Engineer: The binder covers a surface of loops and strands, with a little helix, on a CBS domain-containing protein from unclassified Nitrospinota.

The target is: MMLRDIMEKDIVTVTPDMTVREAAKKMKEEKIGCILVTENGSLKGILTDRDITCMIVADGKDPNYTMVKEIMNCDVVYTSPETDILEAFKIMAGHKIRRLPLKFNGKLEGIVSISDLAPILKNEMDNFFHVEEVYHH

The starting nanobody is: EVKLVESGGGLVQPGGSLRLSCAASGSISRFKVMGWYRQTPGKQRDLVADIWNSGTTTYGDSVKGRFTISRDNTKNTVYLQMNSLKPEDTAVYYCYGEINPLLEYWGQGTQVTVSS

This is the structural model for those sequences.
């Protein structure tokens, strides 16, 4: 089973040239603590509410005059929609991330979360154990 | 700092095969993904194939089953095996590598022409 089959395609994003205030407002409206930064459909980085707290609020910067590109994290973890679910779990666990952006043909195509993958992996493991029990008899 | 150089392009008859090589001037283990795009005049570059550091491969719909991408980390080279070539495969093929969204590297391109 590939990530393409289960990915969420409706992805809330911001652009590098938006102000941090505009990005924070969008995160509040969408009730998300992590937002992807895209330009012309291409993934450019990631911004979290912790980034805003630490780099804007704690540092006393003005979110109306600071752009997303100034504080976003460009070392973002992403993979292909053709990635297998087990490999996706390994990537997410190894990097300690709960959401994994998917890139195809230079564009952000979708996103998956641990909560999306966990039930599917549980079902695969249940099927495996049932097969193994049959073979042991 | 990293330089990508393509080779192996040329003229081939329909149904023929070519193998493209992309040699990097540095370690390709740093790349999250490497691959090939192609472009015909007046059109945008389009993904042909890529290979991720996990080993996952991705192919454009029009080349699935005919093209195979591989990498050799010890030679710092990515290969594209192109079989059953068709006239519509005629394009400039660009090697591509990405460390992160702000560190993208492109080769200068190699021409592939499929013509009788």
């Amino acid at each position: 089973m590939m990530l393409r089959d289960i990915m969420e395609k409706d992805i809330v994003t911001v652009t590098p040239d938006m102000t941090v205030r505009e990005a924070a407002k969008k995160m509040k409206e969408e009730k998300i603590g992590c937002i992807l930064v895209t330009e012309n459909g291409s993934l450019k980085g990631i911004l979290t509410d912790r980034d805003i707290t630490c780099m804007i609020v704690a540092d006393g910067k003005d979110p109306n005059y600071t752009m997303v590109k100034e504080i976003m994290n460009c070392d973002v973890v992403y993979t292909s929609p053709e990635t297998d679910i087990l490999e996706a779990f390994k990537i997410m666990a190894g990097h300690k991330i709960r959401r994994l952006p998917l890139k195809f043909n230079g564009k952000l195509e979708g996103i998956v979360s641990i909560s999306d993958l966990a039930p599917i992996l549980k079902n695969e493991m249940d099927n495996f154990f049932h097969v193994e029990e049959v073979y042991h008899h | 700092e990293v330089k990508l150089v393509e080779s192996g392009g040329g003229l081939v008859q329909p149904g023929g095969s070519l193998r493209l090589s992309c040699a990097a001037s540095g370690s390709i283990s740093r790349f999250k993904v490497m691959g090939w795009y192609r472009q015909t005049p007046g059109k945008q570059r389009d993904l042909v194939a890529d290979i991720w550091n996990s080993g996952t491969t991705t192919y454009g719909d029009s080349v699935k089953g005919r093209f195979t991408i591989s990498r050799d980390n010890t030679k710092n080279t990515v290969y594209l095996q192109m079989n059953s070539l068709k006239p519509e495969d005629t394009a400039v093929y660009y090697c591509y590598g990405e460390i992160n969204p702000l560190l993208e590297y492109w080769g200068q391109g190699t021409q592939v022409t499929v013509s009788s």

Numbering runs sequentially along each chain, without an antibody scheme. How do they meet?

Analyst: Every structure and binding effect here is predicted; none is measured. The binder's CDR1 and CDR3 gather around target Y78, CDR2 extends from there to target E87, and framework residues meet target F104, N105 and G106.

Engineer: In CDR3, E98 lies against target Y78, hydrogen-bonds to it and forms a salt bridge with target K103. What does E98Q do?

Analyst: Predicted affinity decreases sharply, and no reliable binding pose emerges. Glutamine has a similar shape and can still hydrogen-bond, so the missing negative charge opposite K103 is the likely cause. The starting sequence remains the working design.

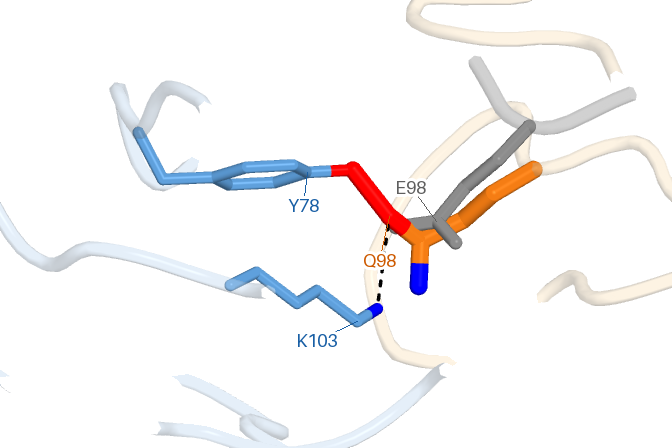
E98Q beside target Y78 and K103, with the old side chain gray, the new one orange and target residues blue. Only one of the repeated predictions is pictured each time, with dashes for its possible hydrogen bonds; the text follows the consensus of the predictions, so the two can differ.

Engineer: K32 in CDR1 rests on target Y78. How about K32S?

Analyst: This mutant is a better predicted binder and becomes the working design. Serine hydrogen-bonds to Y78. The gain may come from that bond or from shedding a long, flexible, charged side chain.

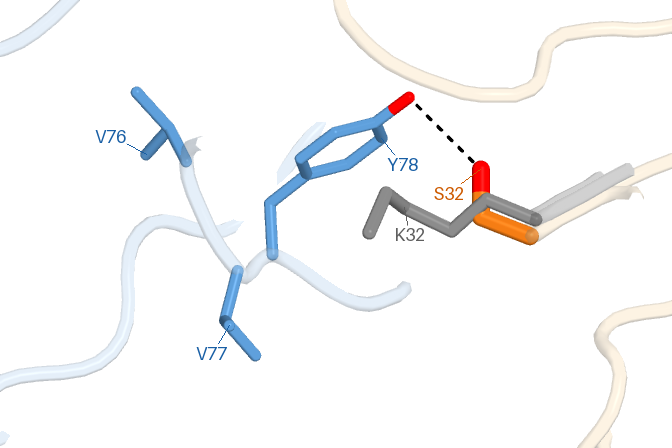
K32S with target V76, V77 and Y78.

Engineer: P101 in CDR3 also contacts target Y78. What happens with P101K?

Analyst: The predicted effect is strongly negative, and the binder cannot be placed with confidence. Proline restricts the backbone and offers a compact nonpolar ring, and lysine probably replaces neither feature.

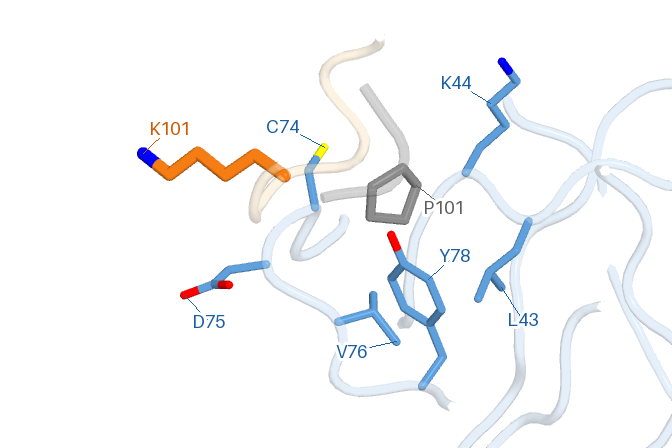
P101K laid onto the earlier design's pose, near target L43, K44 and Y78.

Engineer: In CDR2, T56 sits against target E82. And T56K?

Analyst: It is far inferior by the score, with no dependable pose. Although lysine could in principle pair with glutamate, this site may suit a short, branched side chain better.

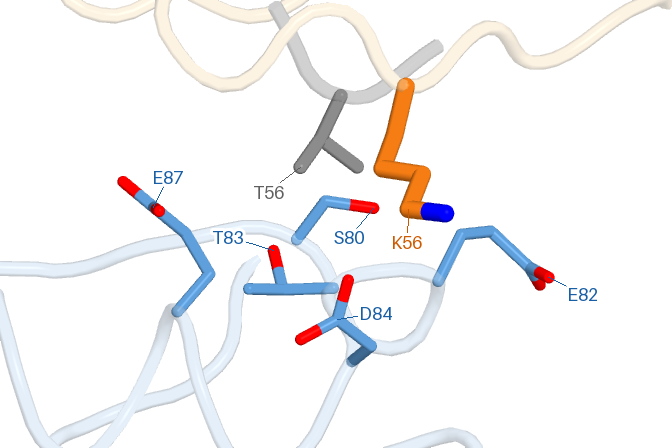
T56K among target S80, E82, T83, D84 and E87.

Engineer: Back at the proline against target Y78, what does P101S give?

Analyst: A much poorer predicted binder, whose placement is uncertain. Since a small replacement fares badly as well as a long one, losing the proline itself seems to be the problem.

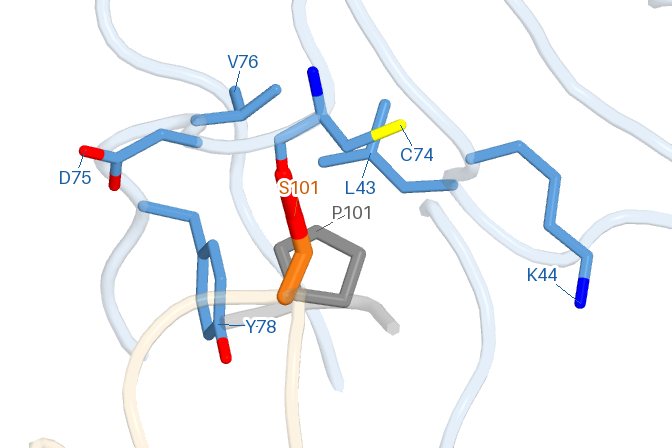
P101S near target L43, K44, V76 and Y78.

Engineer: Its CDR3 neighbor N100 only grazes target C74 and Y78. What about N100L?

Analyst: Predicted affinity decreases greatly, and no convincing complex forms. Such light contacts don't explain that. Asparagine might support the loop's shape in a way leucine cannot.

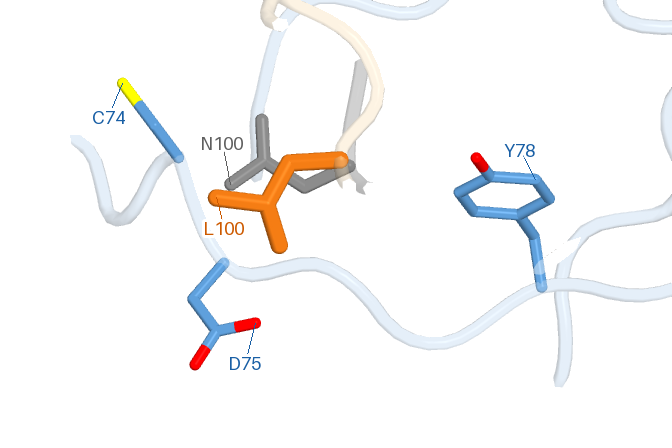
N100L with target C74, D75 and Y78.

Engineer: And N100D, from the same glancing contact?

Analyst: The predicted effect is negative. Aspartate still brushes target C74 and Y78, while binder framework residue Y37 loses its packing against target N105. With shape nearly conserved, the added charge or lost amide hydrogen-bond donor may be responsible.

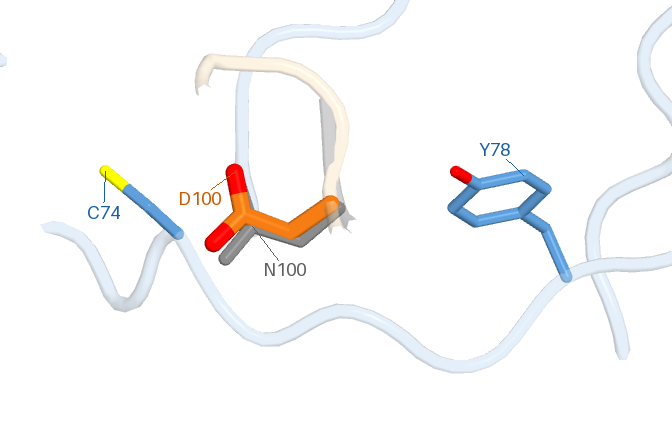
N100D beside target C74 and Y78.

Engineer: T56R replaces the threonine lying against target E82. How does it fare?

Analyst: It is a far poorer predicted binder and has no trustworthy pose. Together with lysine, arginine suggests that long, positive side chains fit badly here despite the acidic surroundings. The working design still carries only K32S.

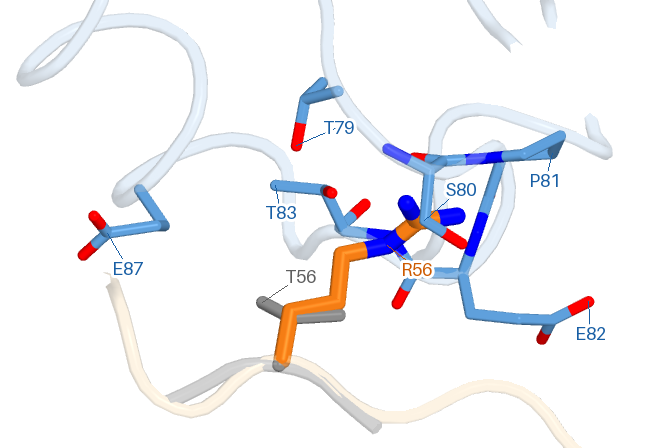
T56R laid onto the earlier design's pose, near target S80, E82, T83 and E87.

Engineer: Binder S32 hydrogen-bonds to target Y78. What follows from S32I?

Analyst: Predicted affinity increases, and the working design takes I32. Isoleucine packs against Y78 in place of the hydrogen bond, so that bond is dispensable. A compact hydrophobic side chain probably suits the aromatic ring better than serine or lysine does.

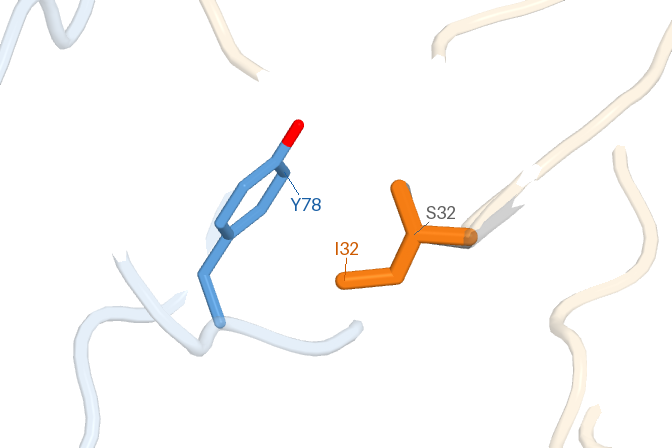
S32I next to target Y78.

Engineer: T58 in CDR2 hydrogen-bonds to target S80 and touches target E82 and F104. What does T58A do?

Analyst: The mutant is superior by the score, so A58 joins I32 in the working design. Alanine keeps the E82 and F104 contacts without the hydrogen bond. Perhaps a methyl group fits more easily, and threonine's bond does little to repay the cost of taking its hydroxyl out of water.

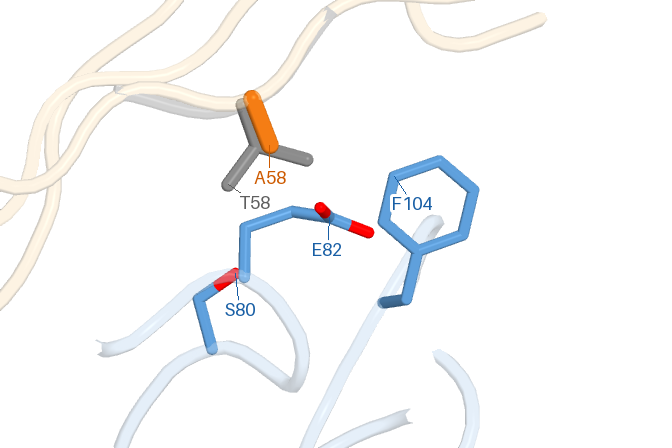
T58A with target S80, E82 and F104.

Engineer: With that alanine against target E82 and F104, what about A58L?

Analyst: The predicted effect is heavily negative, leaving the binding arrangement uncertain. Leucine is chemically a good partner for phenylalanine, so its bulk is the likelier trouble.

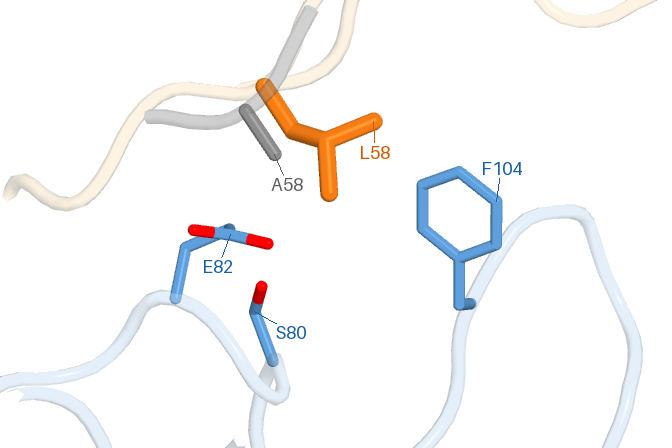
A58L beside target S80, E82 and F104.

Engineer: And A58Q, starting from those same contacts?

Analyst: Predicted affinity decreases steeply. Yet glutamine keeps both contacts and hydrogen-bonds to target S80 and the backbone of target K103, while binder Y37 gains packing on target N105. These contacts don't account for the loss. Fitting a larger polar group here may cost more than its bonds return.

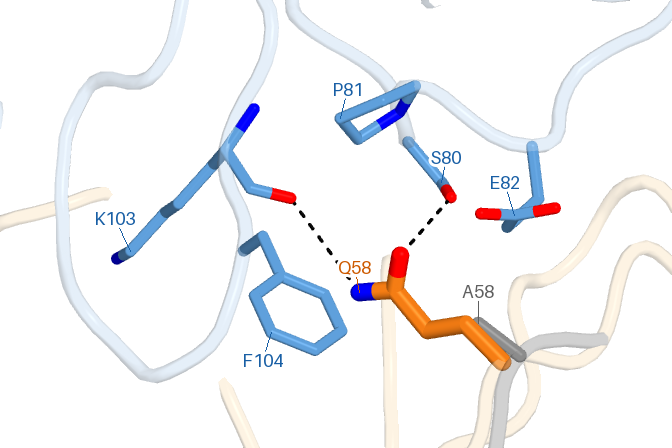
A58Q among target S80, E82, K103 and F104.

Engineer: Binder N100 still skims target C74 and Y78. How does N100F do?

Analyst: It is inferior by the score. Phenylalanine settles against target D75, and other contacts shift. Binder L102 gains target K44 and Y78, and binder Y37 gains target N105, but binder E98 and P101 lose their packing on Y78 and K44, respectively. That rearrangement of CDR3 appears to be an unfavorable trade.

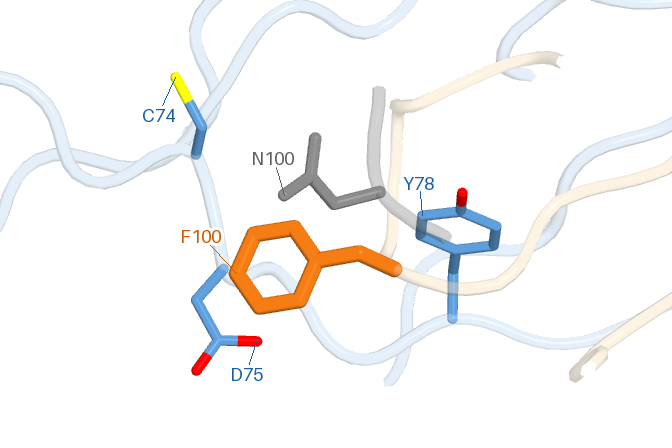
N100F with target C74, D75 and Y78.

Engineer: Y59 in CDR2 hardly reaches target F104. What is the effect of Y59R?

Analyst: Predicted affinity is about unchanged, and the working design keeps tyrosine. Arginine makes equally marginal contact, which probably explains why its charge matters so little.

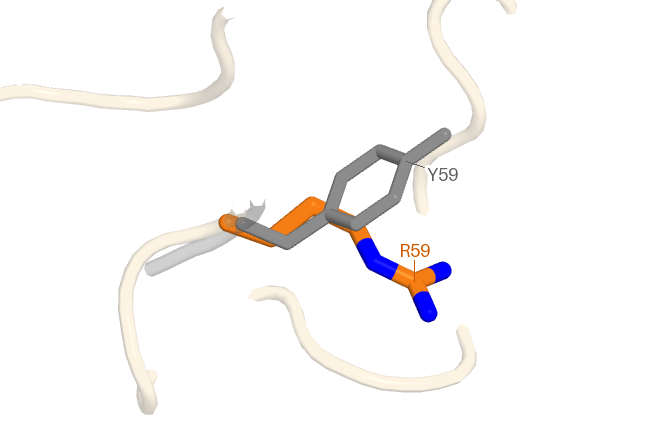
Y59R, with no target residue close enough to be drawn.

Engineer: What about N100V, replacing the asparagine at the fringe of target C74 and Y78?

Analyst: That is a poorer predicted binder. Valine makes no consistent target contact. Binder L102 gains packing on target K44 and Y78, plus a backbone hydrogen bond to Y78, but binder I32 and E98 stop packing on Y78, and binder P101 loses K44. As with the other replacements, asparagine seems better at maintaining the loop's arrangement.

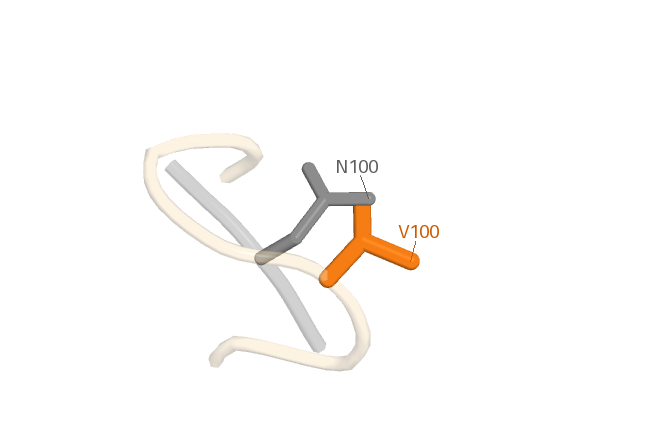
N100V with the old binder laid onto the new pose and no target residue near enough to be drawn.

Engineer: And Y59F, at the tyrosine that just brushes target F104?

Analyst: The predicted effect is essentially neutral, so the edit is not kept. Phenylalanine touches F104 just as lightly, suggesting that the hydroxyl contributes little.

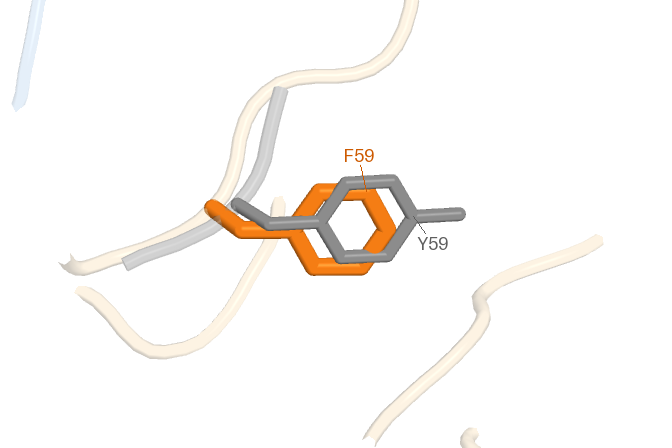
Y59F, with no target residue within drawing distance.

Engineer: Which design is best overall?

Analyst: The one carrying K32I+T58A relative to the start. It is a far better predicted binder than the starting nanobody, and its interface is modelled with confidence.

Its sequence is: EVKLVESGGGLVQPGGSLRLSCAASGSISRFIVMGWYRQTPGKQRDLVADIWNSGTTAYGDSVKGRFTISRDNTKNTVYLQMNSLKPEDTAVYYCYGEINPLLEYWGQGTQVTVSS

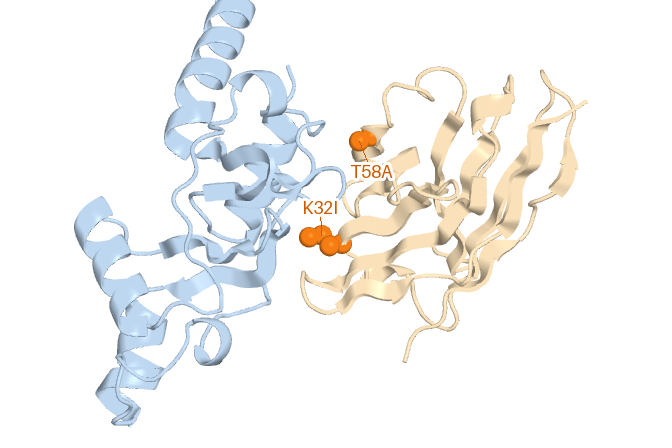
The whole final complex, with the target pale blue, the binder pale orange and the K32I+T58A side chains as orange spheres.

Engineer: What does this target want from a binder?

Analyst: The predictions favor surrounding target Y78 with a compact hydrophobic residue at binder position 32, the ring of W52, proline at 101 and glutamate at 98, whose charge pairs with target K103. Near target E82 and F104, they favor short side chains: threonine at binder position 56 and alanine at 58. Binder Y37, D46 and L47 hold the target's F104 to G106 stretch, although no edit tests them or W52.

The predictions argue against neutralizing binder E98, replacing P101, putting long positive residues at 56 or adding bulk at 58, even when that brings extra hydrogen bonds. Light contact is no guarantee that a position is free to change: binder position 59 tolerates arginine and phenylalanine, whereas 100 favors asparagine over every alternative tried.